Scientist: A proline sits where a loop turns into a helix on our target, a bacterial glutaredoxin arsenate reductase, and a nanobody is modelled against that spot.

The target sequence is MKYKVAFVCVHNSCRSQMAEGWAKKLGGDIFEVYSAGTEKYPEVKPLAVQVMEEVGVDMSEHKPKLISDIPEVLDILITMGCNVTCPFVPNKHKEDWGLVDPSGGSIDDFRKTRDVIKRKVEELIERVKNGELLLN

The starting nanobody is QVQLVESGGGLVQPGGSLRLSCVASGFTLRTYLNNWFRQAPGKEREFVAGVVLTEDITYYADSVKGRFTVSRDDAKNTVYLQMNSLKPEDTGVYYCKRYDLSRGSGLWGQGTQVTVSS

Here is the predicted structure of the unmutated complex.
Amino acid sequence: MKYKVAFVCVHNSCRSQMAEGWAKKLGGDIFEVYSAGTEKYPEVKPLAVQVMEEVGVDMSEHKPKLISDIPEVLDILITMGCNVTCPFVPNKHKEDWGLVDPSGGSIDDFRKTRDVIKRKVEELIERVKNGELLLN
Amino acid sequence: QVQLVESGGGLVQPGGSLRLSCVASGFTLRTYLNNWFRQAPGKEREFVAGVVLTEDITYYADSVKGRFTVSRDDAKNTVYLQMNSLKPEDTGVYYCKRYDLSRGSGLWGQGTQVTVSS
Repeated sequence: MKYKVAFVCVHNSCRSQMAEGWAKKLGGDIFEVYSAGTEKYPEVKPLAVQVMEEVGVDMSEHKPKLISDIPEVLDILITMGCNVTCPFVPNKHKEDWGLVDPSGGSIDDFRKTRDVIKRKVEELIERVKNGELLLN
Repeated sequence: QVQLVESGGGLVQPGGSLRLSCVASGFTLRTYLNNWFRQAPGKEREFVAGVVLTEDITYYADSVKGRFTVSRDDAKNTVYLQMNSLKPEDTGVYYCKRYDLSRGSGLWGQGTQVTVSS
């Protein structure tokens, strides 16, 4: 049975979408992966999709979602920045990754965020596989 | 119904040039990104080049930078890939993909064959 993990930011247009992409590609054997935003936003940022496509992560089915669109109870909740006003979602483990929002920046800013997110997803997978989180 | 149709492929000698077209027809989809991919036999499709249509920003894989150029003609709903200084490793089926980033869908064309051989 896979652990339910959700990545959350305000608009679900960039950071949380990249995290969903990485988590599906790298941790699909142990995770059911979701992402959502706290506010409605019309589209995934094109540069976020582009930089992920550059590294072979297909995000063509990704779209902005709201908290109401993800499971009501999670195993793992990851927020992408300190000041995201997130409603509580019941979970067994919560982290904030405090990532810089690359929106409005260059494609290189998006690439940097992409690679930081990859590293954090890899570390999360290792922690889960090593039993380092209290997940029942 | 919306379709993407690639054309302009063919057989060309090393060092030659080809210009590929990707034409959308039918109902207009809202698209923000148009990418070109290629696939050699037995390999995965790989990113080649693209354009973010809303920002008119182009991107290229390292293997094609300086040789390939993406352009567009919005009146014809067409994106082009100008391929110069072609090499045998550029051989493959070239696909156009358009993305609807609000609805989470992508549309593939059928592909056009490019063969670079002496």

Numbering runs sequentially along each chain, with no antibody scheme. What surrounds the proline?

Colleague: It is the target's P46. With L47 and V49 it forms a nonpolar patch, bordered by Q50, E53 and polar loops. All structures and outcomes here are computed, so each verdict reflects a prediction and no measurement.

Scientist: The first candidate is R103D in the binder's CDR3, where the arginine only grazes the target's K63. What happens?

Colleague: The predicted effect is strongly negative, and no reliable pose emerges. So faint a contact doesn't explain that. Aspartate might suit the lysine, but it may be repelled by the site's many acidic residues.

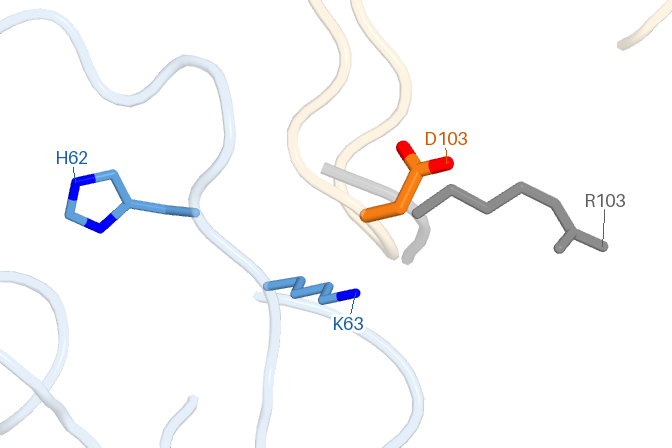
R103D beside the target's H62 and K63, with the old side chain gray, the new one orange and target residues blue. Dashes in these pictures mark polar contacts in a single prediction; only those that persist from model to model count as bonds in the text.

Scientist: What about G104S next door? The glycine brushes the target's loop from S60 to K63.

Colleague: It scores far below the starting design, with no trustworthy pose. Glycine takes little room and allows backbone angles that other residues resist, and either property could matter here.

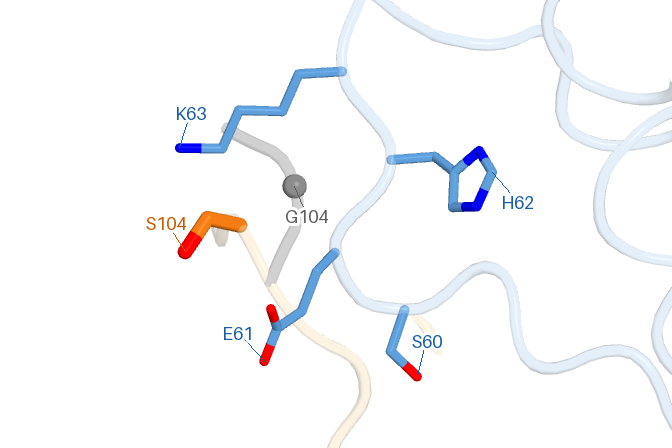
G104S with the target's S60, E61, H62 and K63.

Scientist: In CDR2, the binder's V52 rests against the target's P46. How does V52I fare?

Colleague: It is predicted to improve binding and becomes the working design. Isoleucine keeps P46 and also reaches the target's L47, so its extra carbon probably covers more of the nonpolar patch.

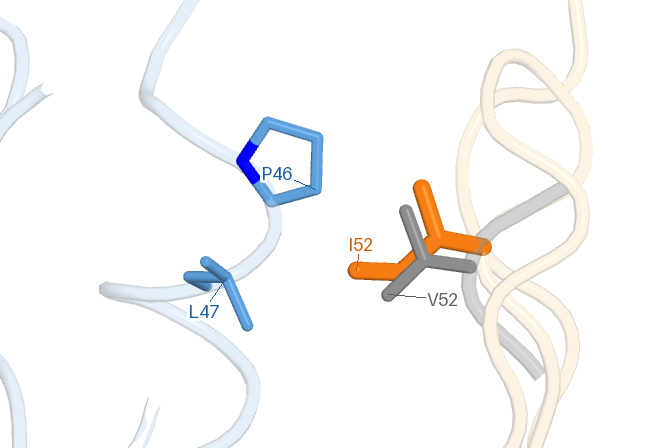
V52I with the target's P46 and L47.

Scientist: Next is Y59M/K97L/S105H. In CDR2, Y59 lies against the target's L47, Q50 and I107. In CDR3, K97 forms a salt bridge with the target's D58 and a hydrogen bond to its S60, while S105 bonds to S60 backbone to backbone.

Colleague: This is a much poorer predicted binder than the working design, and its placement is uncertain. Leucine cannot make lysine's polar bonds, and methionine lacks tyrosine's flat ring. Either loss could contribute, as could the histidine.

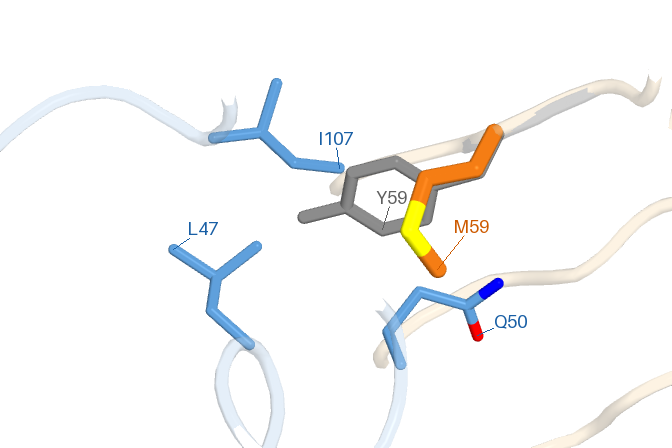
Y59M, overlaid on the earlier pose, with the target's L47, Q50 and I107.

Scientist: And I52M/S102E/G104T? I52 covers the target's P46 and L47, S102 in CDR3 leans on its E43, and G104 skims its S60–K63 loop.

Colleague: The set is expected to hurt badly and yields no dependable pose. Replacing the glycine may be enough, given G104S, though a glutamate near the target's E43 could add repulsion. The methionine can't be judged separately.

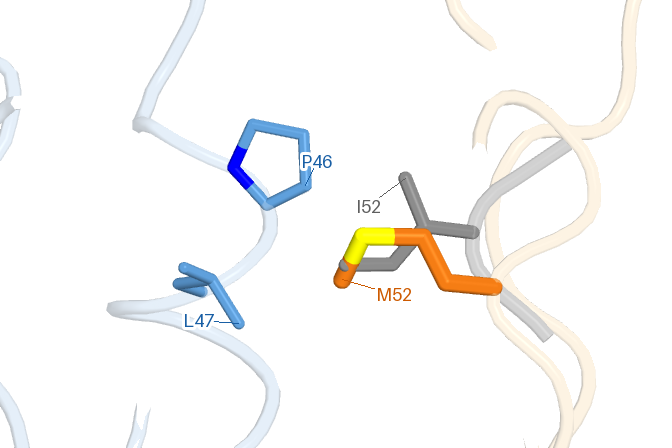
I52M with the target's P46 and L47.

Scientist: R30Q/I52D/S102G changes R30 in CDR1, which scarcely meets the target's E43, along with I52 on P46 and L47, and S102 on E43. What is the result?

Colleague: It falls far below the working design, and the prediction settles on no clear arrangement. Burying aspartate's charge against a nonpolar patch is a plausible cost, but that substitution isn't isolated.

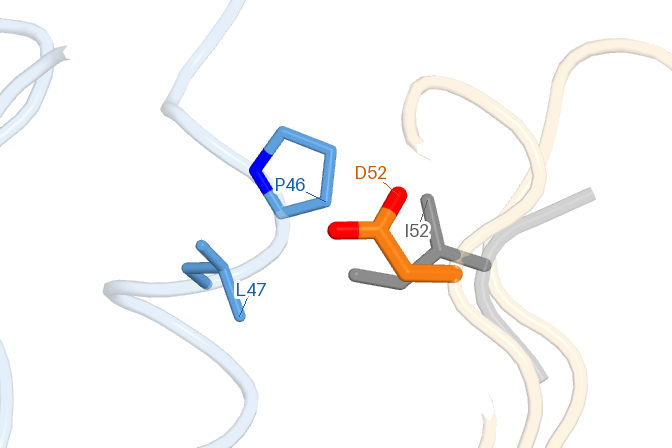
I52D, superimposed on the earlier pose, with the target's P46 and L47.

Scientist: Take S102Y/G104L/G106A, all in CDR3. The serine contacts the target's E43, G104 lightly meets its S60–K63 loop, and G106 just reaches its S60.

Colleague: Together they are predicted to impair binding severely, leaving no credible pose. Each adds bulk, so crowding or lost flexibility is possible, and the change at 104 might suffice.

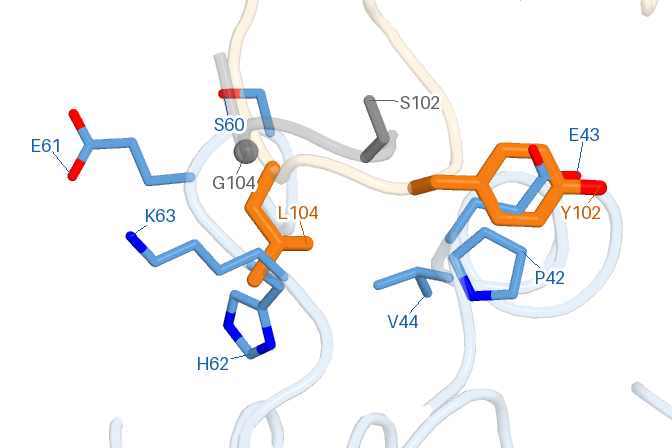
G104L and S102Y, placed on the earlier pose, with the target's P42–V44 and S60–K63.

Scientist: How about L33I/S102L/G104Q? L33 in CDR1 sits on the target's V49, with S102 on its E43 and G104 skirting its S60–K63 loop.

Colleague: The predicted effect is heavily negative. I33 touches the target's P46 and V49, Q104 meets its K63, and L102 finds no lasting partner. The binder's K97 gains a salt bridge to E53, and its Y99 a bond to the M59 backbone. But its L101 loses V49 and a backbone bond to V44, and its F47 leaves Q50. That suggests a shifted fit whose new contacts don't repay the losses.

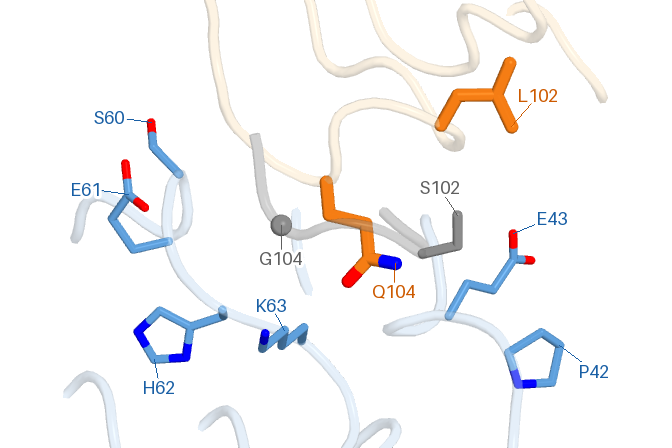
G104Q and S102L with the target's P42, E43 and S60–K63.

Scientist: T28I alters a CDR1 residue with no consistent target contact. Does it matter?

Colleague: It scores below the working design. Isoleucine makes no stable contact either, so the interface offers no explanation.

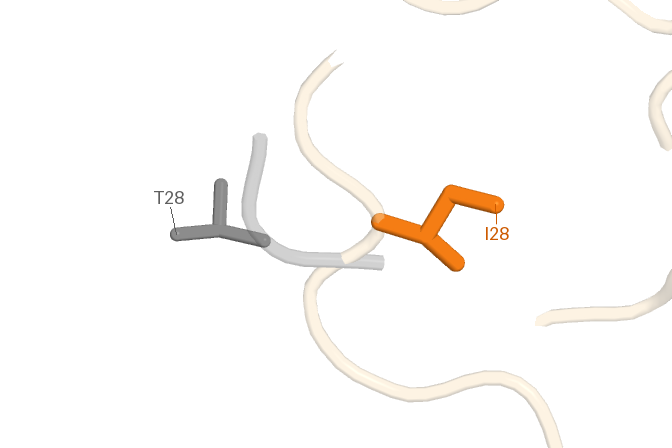
T28I, with no target residue near enough to draw.

Scientist: Then comes I57S/Y99R/G104S. I57 in CDR2 has no regular partner, and G104 grazes the target's S60–K63 loop. Y99 in CDR3 lies across the target's V49, E53 and S60 and hydrogen-bonds to E53.

Colleague: This candidate is a far poorer predicted binder, without a convincing pose. G104S did that alone in the starting design, so we learn little about the other substitutions.

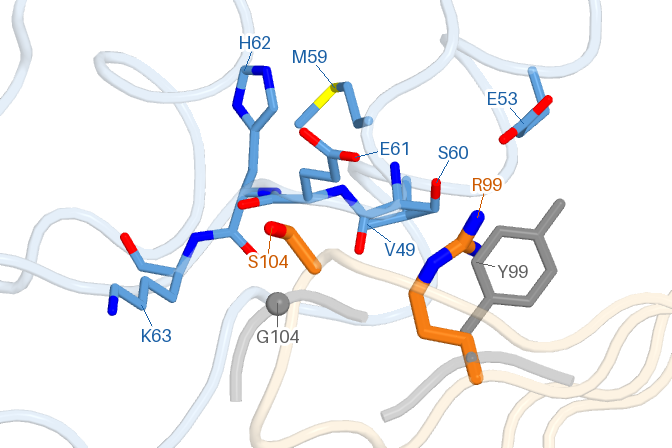
Y99R and G104S, overlaid on the earlier pose, with the target's V49, E53 and M59–K63.

Scientist: What of L53F/I57S/S102R? The binder's L53 and I57 in CDR2 have no persistent contacts, and S102 rests on the target's E43.

Colleague: The combination is expected to help, and it joins V52I in the working design. R102 now lies against the target's P42, while F53 and S57 stay out of steady contact. The binder's K65 also comes near the target's R111, an apparently tolerated pairing of like charges. Arginine's reach and charge may suit this acidic edge, but no salt bridge appears for it, and the credit belongs to the set.

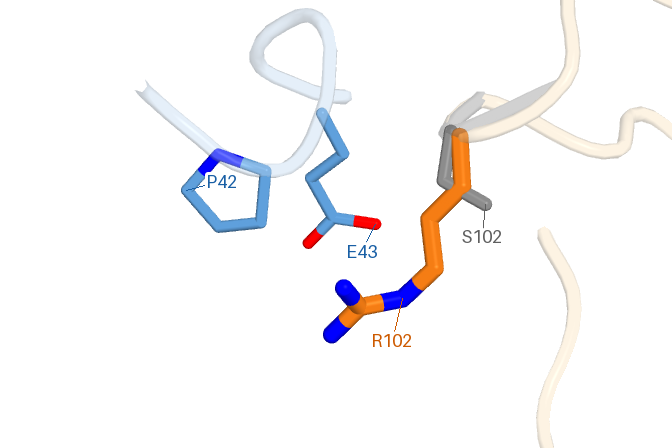
S102R with the target's P42 and E43.

Scientist: Consider Y59N/Y99R/S105Y. Y59 covers the target's L47, Q50 and I107, Y99 spans its V49, E53 and S60, and S105 has the backbone bond to S60.

Colleague: The predicted effect is sharply negative. N59 only skims the target's Q50, E54, I107 and R111, and Y105 hardly reaches S60. R99 keeps V49 and S60 and bonds to the target's backbone at M59 and H62, but loses E53. The binder's framework residues F37 and F47 lose E53 and Q50 respectively. New contacts from its N35 and I52 apparently can't make up for the lost aromatic packing and backbone bond.

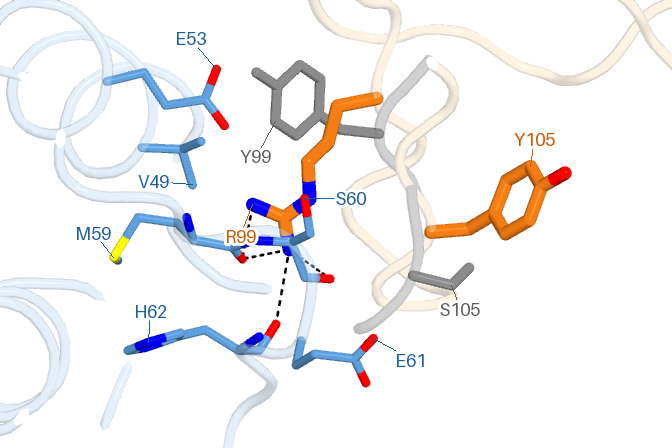
Y99R and S105Y with the target's V49, E53 and M59–H62.

Scientist: And Y99Q/S105N/G106L? Y99 holds the target's V49, E53 and S60, S105 bonds to the S60 backbone, and G106 is at the fringe of S60.

Colleague: It scores far below the working design and can't be placed with confidence. Glutamine can hydrogen-bond but has no ring to pack, and larger residues at 105 and 106 may disturb the loop. Their shares can't be separated.

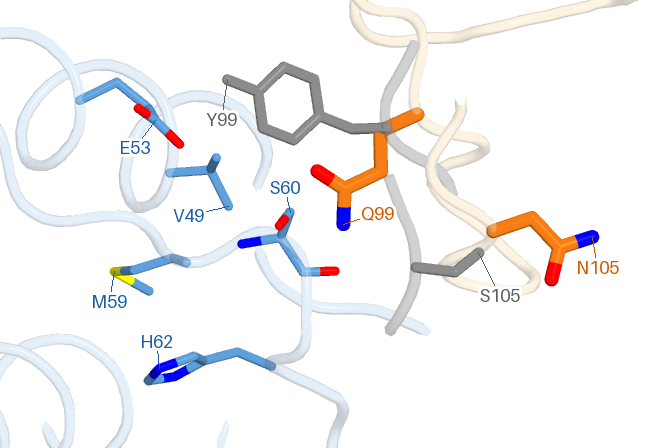
Y99Q and S105N, set on the earlier pose, with the target's V49, E53, M59, S60 and H62.

Scientist: R30S/T31S/N34V lies in CDR1, and none of those residues steadily touches the target in the working design. What follows?

Colleague: They are predicted to improve binding, and the working design takes them all. The new residues make no steady contacts either, so any benefit is presumably indirect, perhaps through the shape of CDR1.

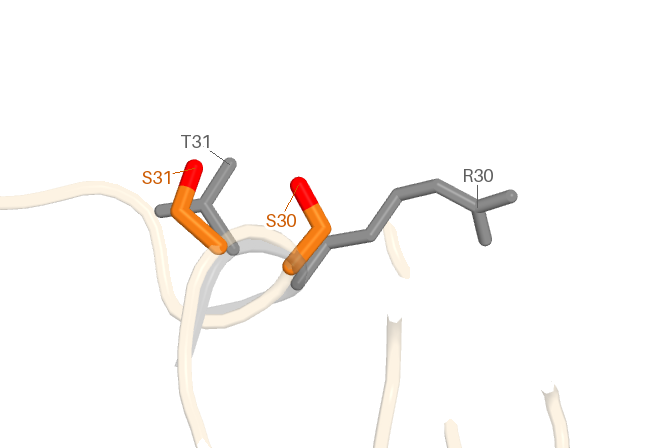
R30S and T31S, with no target residue close enough to show.

Scientist: What does R103T do, given that the arginine only brushes the target's K63?

Colleague: It is expected to hurt, so R103 stays. Threonine grazes the target's H62 and K63. The binder's N35 and K97 gain bonds to E53, and its L33 meets Q50, but Y99 loses E53 and S105 loses its backbone bond to S60. Together with R103D, this suggests that the arginine helps position CDR3, possibly through its charge.

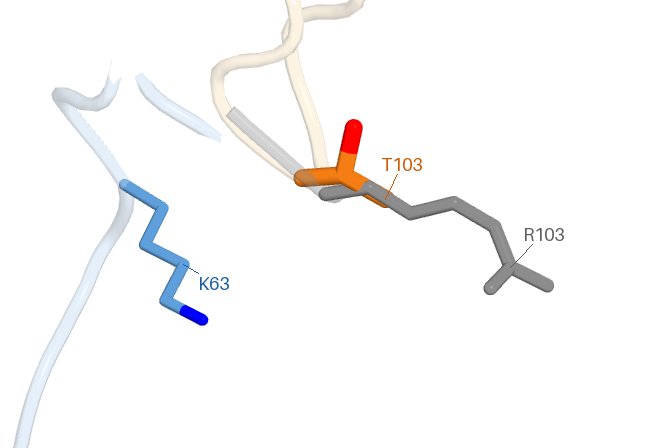
R103T with the target's K63.

Scientist: Which design comes out best overall?

Colleague: The one carrying R30S/T31S/N34V/V52I/L53F/I57S/S102R. It is a far better predicted binder than the start, with a confidently modelled interface.

Its sequence is QVQLVESGGGLVQPGGSLRLSCVASGFTLSSYLVNWFRQAPGKEREFVAGVIFTEDSTYYADSVKGRFTVSRDDAKNTVYLQMNSLKPEDTGVYYCKRYDLRRGSGLWGQGTQVTVSS

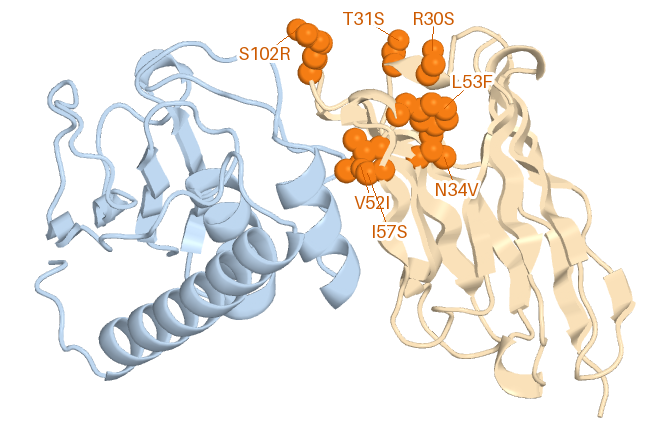
The final complex, with the target pale blue, the binder pale orange and side chains that differ from the start as orange spheres.

Scientist: So what does this target want from a binder?

Colleague: The predictions favor nonpolar cover for the target's P46, L47 and V49, supplied by the binder's L33, L101 and I52, with isoleucine preferred over valine at 52. Aromatic rings at the binder's 47, 59 and 99 lie along the helix. Around them, the binder's N35 bonds to Q50, Y99 to E53, and K97 to D58 and S60, while L101 and S105 pair with the target's backbone at V44 and S60. These roles come from the modelled contacts and were mostly not tested singly.

The predictions also favor keeping the binder's G104, R103 and T28, and R102 suits the final combination. They argue against a side chain at 104 or an acid at 103. Less certainly, because those substitutions came in groups, they disfavor acids at 52 or 102, bulk at 105 or 106, and giving up K97 or the tyrosines at 59 and 99.